The site on this 50S ribosomal protein L7ae-like protein from Eubacteriales posed a mixed chemical problem. Greasy helical side chains lay among lysines, beside polar loops and strands, so an antibody Fv had to cover hydrocarbon while accommodating charge.

Target: MTDELVSLIKSSDKVVGTKQVIKAIMDGTLRCVIVSDDADGYMVDKVEKAAKSANVKVYHTASMVELGKVCGIEVAALTAGIKK

Starting Fv: VH: QVQLQQSGAELSKPGASVKMSCKASGYTFTDFNLHWIKQRPGQGLEWIGYIDTDEGEKEYNQNFKDKATLTADKSSSTAYMELSSLTSEDSAVYYCARLQPPRSYWGQGTTLTVSS VL: DIQLTQSPSSLAVSAGDNVTMSCKSSQSLLLDFIKANALAWYQQKPGQSPKLLIYWASILASGVPDRFTGSGSGTDFTLTISRVQVEDLAIYYCHQSYSESTFGGGTKLEIK

Modelled complex:
């Protein structure tokens, strides 16, 4: 994960978790979506397909644990969305 | 205001290449993918592909994989499309567009005419 | 690839009429995990660039009047324009983003 992306996540309003990210994709309120490649592949593929179908930019990170930490939560995160 | 300003009309010969541009303003260029769309005279819209303006990743319509090359320059907030091995079938208006809902933004189009 | 077939290819109506046009997809556009269809509608007025009207089959784009209504699911989709106005003269395209974006052939709307 690049320093620029880490800074964006930390300084932005965000949604964390599959249900919230999908709702925000549908609402058109996101700049981008981040998915964790060590998460369940079926779920990552579904979130990524939804984001791409909405023309929302998708970033990949290697670790759910890292994404959770950067988002400021005490649990691993499969996905997060950065608000506009 | 979000604007996509495209380069001017092109007149080219068969077999040549052409590179057209799409300059973004009014938003952070690297926050959104840019799409390219072809429209031949009197015909419909045809999706060419998109480029990730931050990471440089590209996706192409299979019909354009050997025809179009998409690039982007972050420092000038400009996306480019190069069309190679031009034929009369490449004569069209070409749009760049930011398609992420809830609103789309389109350039004014670049007209390419390929004639012998 | 996914083909979109629009019908009719053209129609002419009087101002104030209601208009319905169809978009049929060669395969389902339903993203079953999120229960939404990757189908949009665009309007292109003469001499202008296209404009997004509807996304996810039924959600109005920003600034679009509520007389535009999108409906349908799976393979069959409809755009309805209530109380058609003179400025609605345009070609209407459906667009799928389920896999490698595709546009339909368009429906041309004329006002008598």

Every structure and effect on binding here was a computed prediction, and nothing was measured. Binder residues carry HC or LC for heavy or light chain, numbered sequentially along each; unprefixed numbered residues are the target's.

Initially, the LC lay against the helices around Ile22, Met26 and Lys46, while the HC met Arg31, Asn55 and Lys57. Each step was built on, and compared with, the best design so far, the reference.

The first step put glutamate in place of HC Thr30, asparagine in place of HC Leu99 and tyrosine in place of HC Gln100. The threonine had grazed Lys57 and Tyr59, the leucine had rested on Asn55, and the glutamine had hydrogen-bonded to the Leu30 backbone while contacting Asn55 and Val56. With these substitutions, predicted affinity fell. The glutamate and asparagine made backbone hydrogen bonds to Lys57 and Asn55 respectively, but the tyrosine only skimmed the loop. Losing the glutamine's contacts may have contributed.

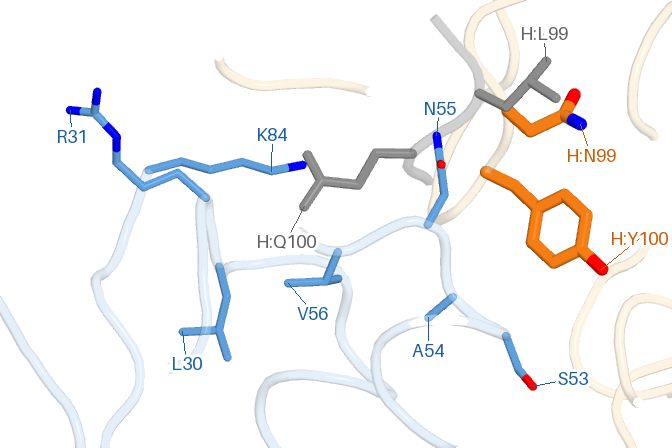
Tyrosine in place of HC Gln100 and asparagine in place of HC Leu99, near Leu30 and Asn55, with old side chains gray, new ones orange and target residues blue. Dashes in these pictures mark polar contacts in a single prediction; some don't hold up in repeat predictions, and the text doesn't count them.

Next came leucine alone in place of HC Gln100, the partner of Leu30. Modelled affinity afterwards stood below that of the reference. Leucine lay against Asn55 and Lys84 but could not replace the amide's hydrogen bond, suggesting that this polar loop was poorly served by a purely greasy side chain.

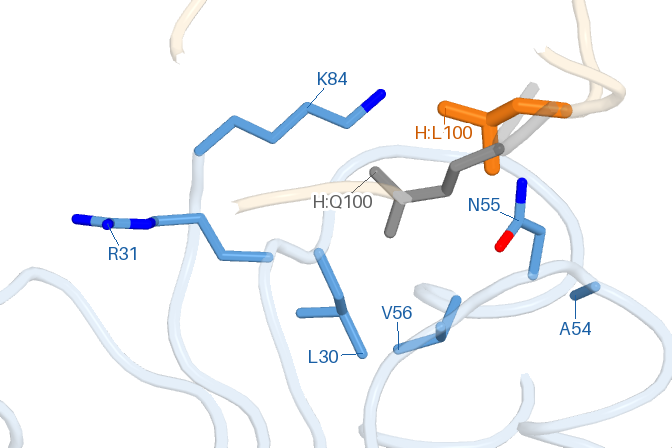
Leucine in place of HC Gln100, near Leu30, Asn55 and Lys84.

Arginine in place of HC Thr30, at the fringe of Lys57, came with threonine in place of HC Asp54, which had hydrogen-bonded to Tyr59. Computed affinity turned out essentially unchanged. Both newcomers hydrogen-bonded to Lys57, the arginine through its backbone, perhaps compensating for the bond lost.

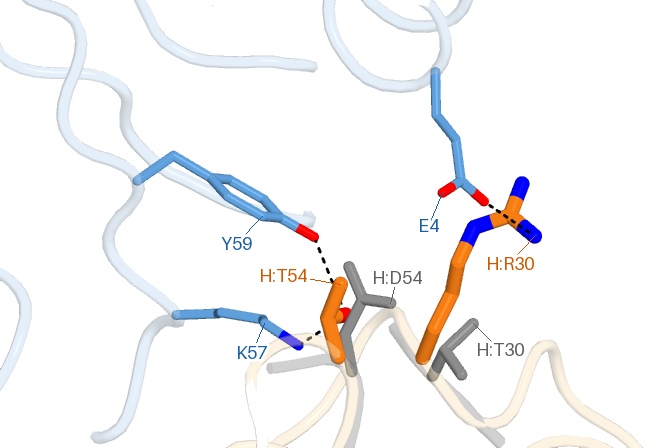
Arginine in place of HC Thr30 and threonine in place of HC Asp54, near Lys57 and Tyr59.

Proline in place of HC Asn33 removed a side chain that had only brushed Lys57. In that event, affinity was expected to stay put. Proline was similarly aloof from Asn55, so little seemed at stake.

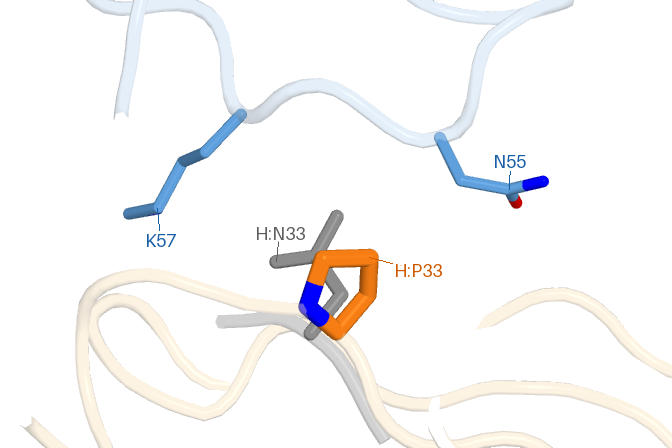
Proline in place of HC Asn33, near Asn55 and Lys57.

Methionine in place of HC Pro101, whose backbone had bonded to Lys84, was evaluated with leucine in place of LC Ile34, which had touched Ile22 and Ala50. This binder was predicted to bind more strongly and became the reference. The methionine settled on Ala54, and the leucine added Met26 to the existing contacts. Better coverage of nonpolar surface was the likely reason, though neither substitution could be credited alone.

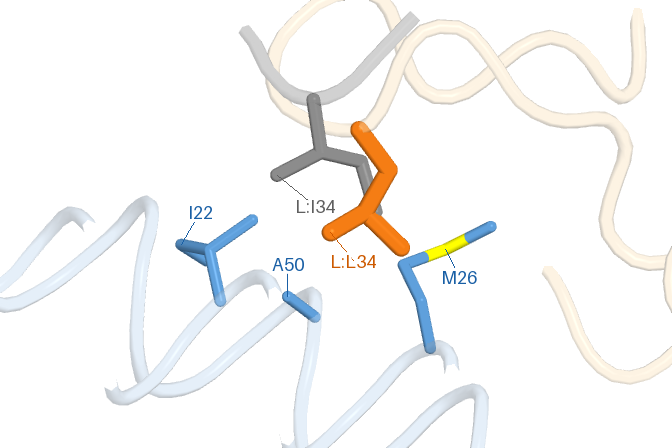
Leucine in place of LC Ile34, near Ile22, Met26 and Ala50.

Arginine then went in place of LC Ile59, which had made no lasting contact. Set against the reference, the variant bound tighter in the model and was carried forward. Arginine lay along Met26, hydrogen-bonded to its backbone and formed a salt bridge with Asp27. Its long stalk and charged tip apparently suited a spot offering hydrocarbon, a carbonyl and a carboxylate together.

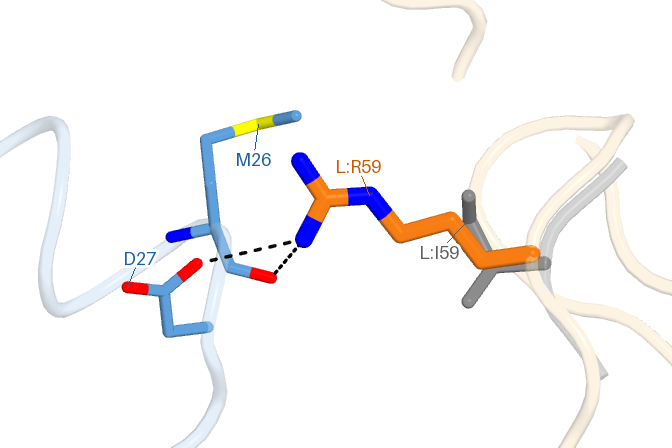
Arginine in place of LC Ile59, near Met26 and Asp27.

Phenylalanine in place of HC Asp54, the partner of Tyr59, accompanied leucine in place of LC Trp56, which had covered Met26, Ser53 and Ala54 and bonded to the Met26 backbone. With this pair, predicted affinity fell steeply. The phenylalanine met Glu4 and Tyr59 without a hydrogen bond, and the leucine kept only the packing on Met26. Losing the indole's breadth and its NH donor was plausibly costly, although a greasy ring beside Glu4 may have shared the blame.

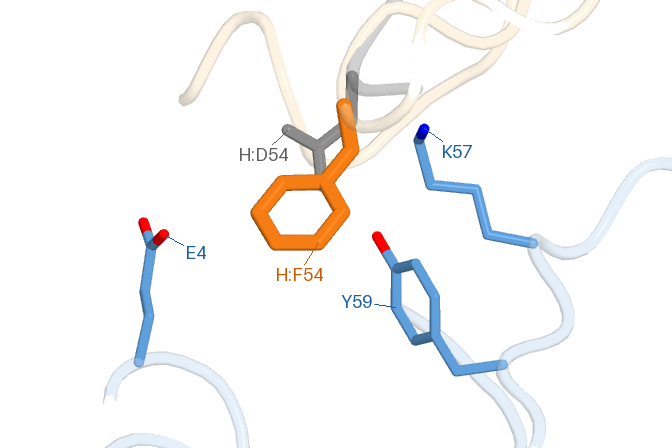
Phenylalanine in place of HC Asp54, near Glu4, Lys57 and Tyr59.

Alanine in place of HC Asn33 and proline in place of LC Ser99 altered residues that had scarcely reached Lys57 and Lys49, respectively. Computed affinity after this step stood below the reference's. Alanine made no steady contact and proline touched Lys52, while neighbouring LC Tyr98 lost its backbone bond to Lys49. Proline's rigid ring may have distorted that loop.

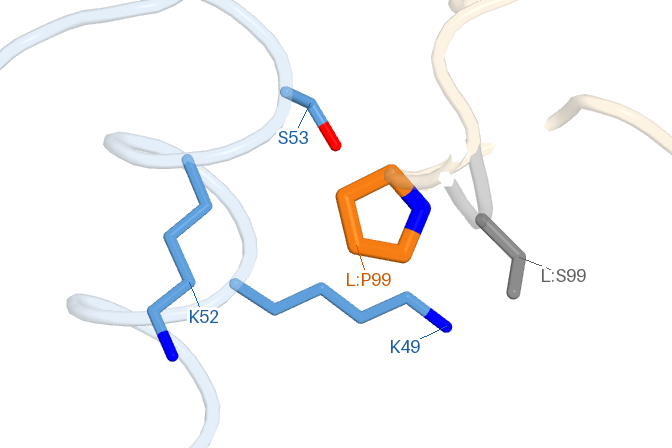
Proline in place of LC Ser99, near Lys49 and Lys52.

Another step put tryptophan in place of HC Phe32, which had leaned on Lys84, and glutamate in place of LC Phe33, which had lain against Ile22 and Lys46. Predicted affinity turned out much the same. Both kept those contacts, the tryptophan adding Arg31 and the glutamate a salt bridge to Lys46. Perhaps the price of stripping water from a carboxylate beside Ile22 offset the gains.

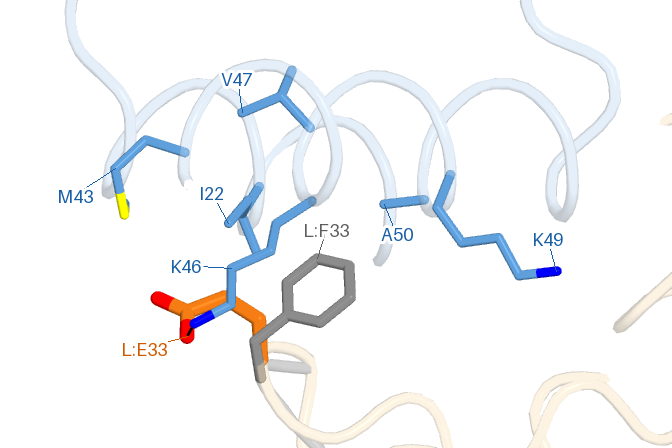
Glutamate in place of LC Phe33, near Ile22 and Lys46.

Threonine in place of HC Glu55 shortened a side chain that had rested on Tyr59. Affinity was expected to hold steady. Threonine no longer made regular contact with the target, which suggested that the original packing was worth little.

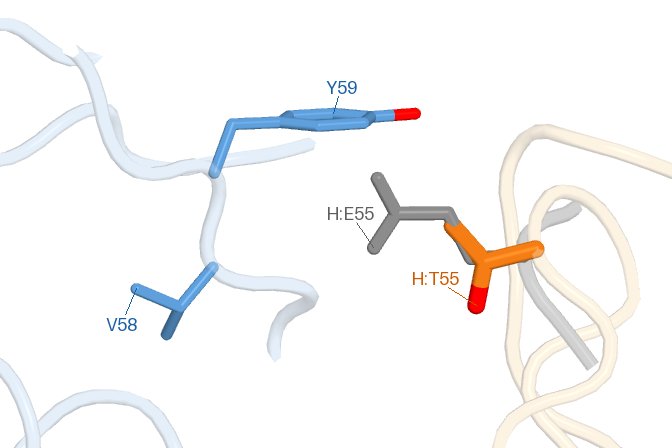
Threonine in place of HC Glu55, near Val58 and Tyr59.

Tyrosine was evaluated in place of LC Arg59, which had engaged Met26 and Asp27. This binder was predicted to bind more weakly than the reference. The ring merely grazed Met26, and both the hydrogen bond and the salt bridge vanished. As with the original isoleucine, bulk was apparently no substitute for flexible reach and positive charge.

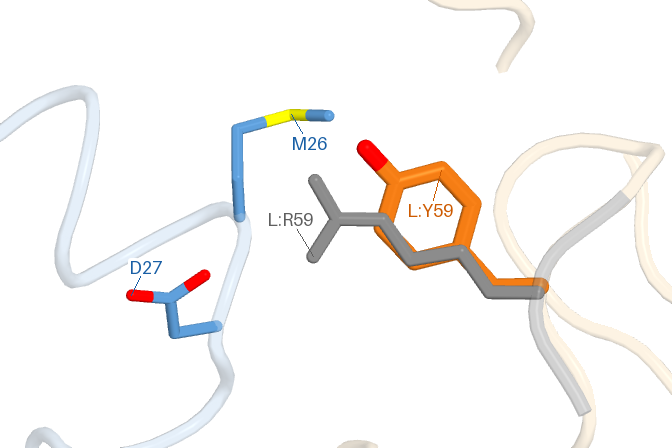
Tyrosine in place of LC Arg59, near Met26 and Asp27.

Glutamate in place of HC Asp54, threonine in place of HC Gln100 and leucine in place of LC Phe33 came together. The aspartate had bonded to Tyr59, the glutamine by now only skirted the Asn55 loop and Lys84, and the phenylalanine had touched Ile22 and Lys46. Versus the reference, this variant was modelled as binding tighter, and it took over. The glutamate made only glancing contacts, the threonine packed against Asn55, and the leucine added Val47; HC Thr53 also gained a hydrogen bond to Lys57. The smaller side chains may have seated better, and the glutamine had little left to lose, but individual contributions remained unresolved.

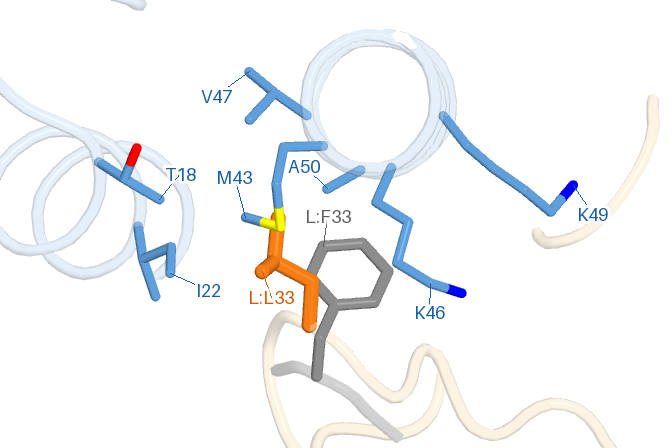
Leucine in place of LC Phe33, near Ile22, Lys46 and Val47.

The following step put tyrosine in place of HC Phe32, which lay on Lys84, aspartate in place of HC Asn33, now backbone-bonded to Asn55, and serine in place of LC Asn37, which had no regular partner. With these, predicted affinity stayed about where it was. Tyrosine shifted to Asn55, serine remained unengaged, and aspartate added a salt bridge to Lys57. HC Asp52 and HC Thr53 lost contacts with that lysine, suggesting an exchange of partners.

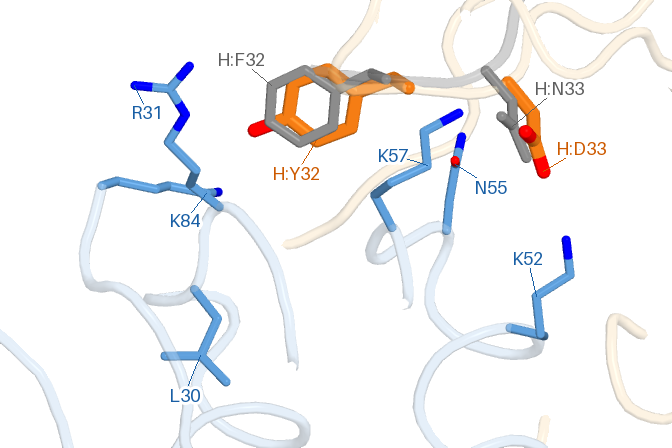
Tyrosine in place of HC Phe32 and aspartate in place of HC Asn33, near Asn55, Lys57 and Lys84.

Phenylalanine in place of LC Leu31 enlarged a residue resting on Lys49. Modelled affinity afterwards stood below that of the reference. The ring additionally reached Ala50 and Ser53, but LC Tyr98 lost its backbone bond to Lys49 and LC Leu34 its contact with Ile25. The extra bulk probably displaced well-seated neighbours.

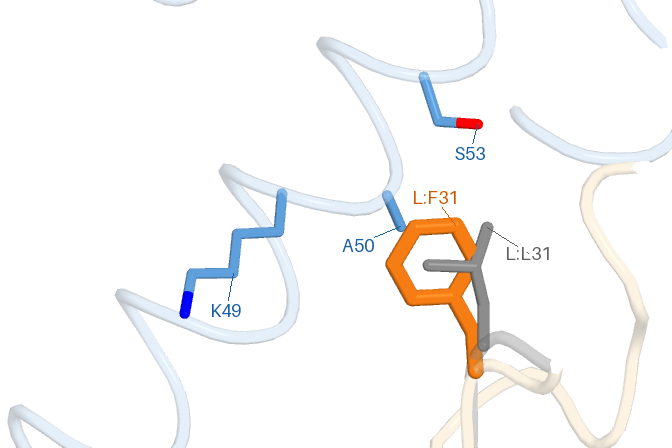
Phenylalanine in place of LC Leu31, near Lys49, Ala50 and Ser53.

Isoleucine in place of HC Thr30 and proline in place of HC Thr53 changed residues that hydrogen-bonded to Lys57, the former through its backbone. Computed affinity turned out effectively unchanged. The backbone bond survived, proline lost touch, and HC Glu54 formed a salt bridge with the lysine, possibly making up the difference.

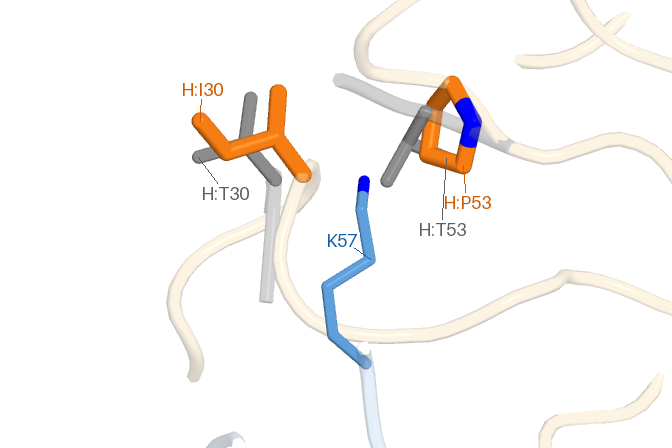
Isoleucine in place of HC Thr30 and proline in place of HC Thr53, near Lys57.

Aspartate in place of HC Asn33, the backbone partner of Asn55, was paired with aspartate in place of HC Glu57, which lacked steady contacts. Here affinity was expected to stay put. HC Asp57 remained idle, while HC Asp33 kept the backbone bond and bridged to Lys57. HC Thr53 let go of that lysine, again suggesting a trade.

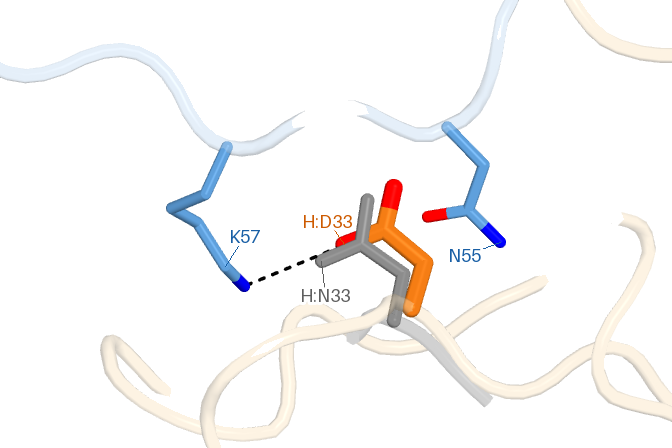
Aspartate in place of HC Asn33, near Asn55 and Lys57.

Tyrosine in place of HC Phe32, aspartate in place of HC Asn33 and proline in place of HC Thr53 were evaluated together, at positions that had contacted Lys84, Asn55 and Lys57 respectively. This binder was predicted to bind about as strongly as the reference. Tyrosine moved onto Asn55, aspartate kept only the backbone bond, and proline disengaged. HC Glu54 bridged to Lys57, whose flexible side chain seemed content with various partners.

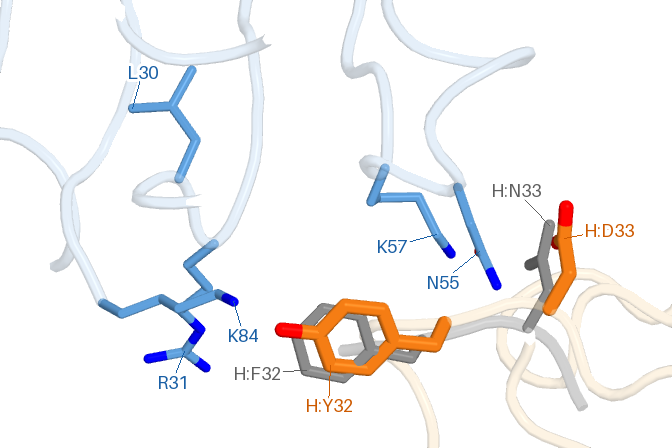
Tyrosine in place of HC Phe32 and aspartate in place of HC Asn33, near Asn55, Lys57 and Lys84.

The best design overall therefore carried HC Glu54, HC Thr100, HC Met101, LC Leu33, LC Leu34 and LC Arg59. It was predicted to bind far better than the starting Fv, with a confidently modelled interface.

Final Fv: VH: QVQLQQSGAELSKPGASVKMSCKASGYTFTDFNLHWIKQRPGQGLEWIGYIDTEEGEKEYNQNFKDKATLTADKSSSTAYMELSSLTSEDSAVYYCARLTMPRSYWGQGTTLTVSS VL: DIQLTQSPSSLAVSAGDNVTMSCKSSQSLLLDLLKANALAWYQQKPGQSPKLLIYWASRLASGVPDRFTGSGSGTDFTLTISRVQVEDLAIYYCHQSYSESTFGGGTKLEIK

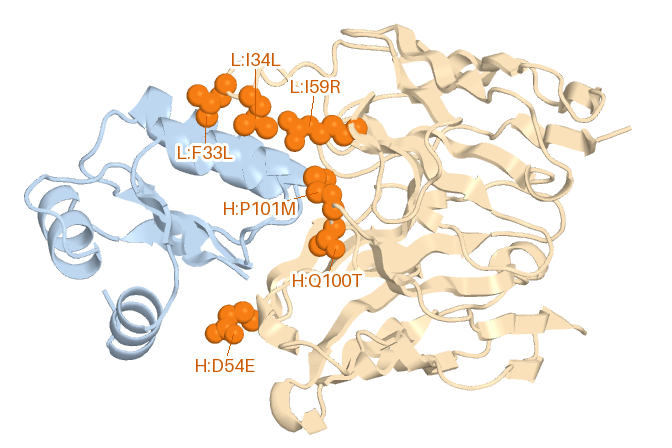
The final complex, target pale blue and binder pale orange, with side chains that differ from the start as orange spheres.

The predictions favored moderate-sized aliphatic side chains on the helices: LC Leu31 on Lys49, LC Leu33 and LC Leu34 around Ile22, and HC Met101 on Ala54. Beside Met26 and Asp27 they favored LC Arg59, the only gain traced to a single substitution, and probably the broad, hydrogen-bonding ring of LC Trp56. Compact, polar HC Thr100 appeared to suit Asn55. HC Asp31, HC Asp52 and LC Asp32 supplied salt bridges to Arg31, Lys57 and Lys46, although these positions were never varied.

The model gave no net reward for further acids around Lys57. It disfavored aromatics at LC positions 31 and 59, leucine and possibly tyrosine at HC position 100, and, less certainly, shrinking LC Trp56 or disturbing the backbone bond from LC Tyr98 to Lys49.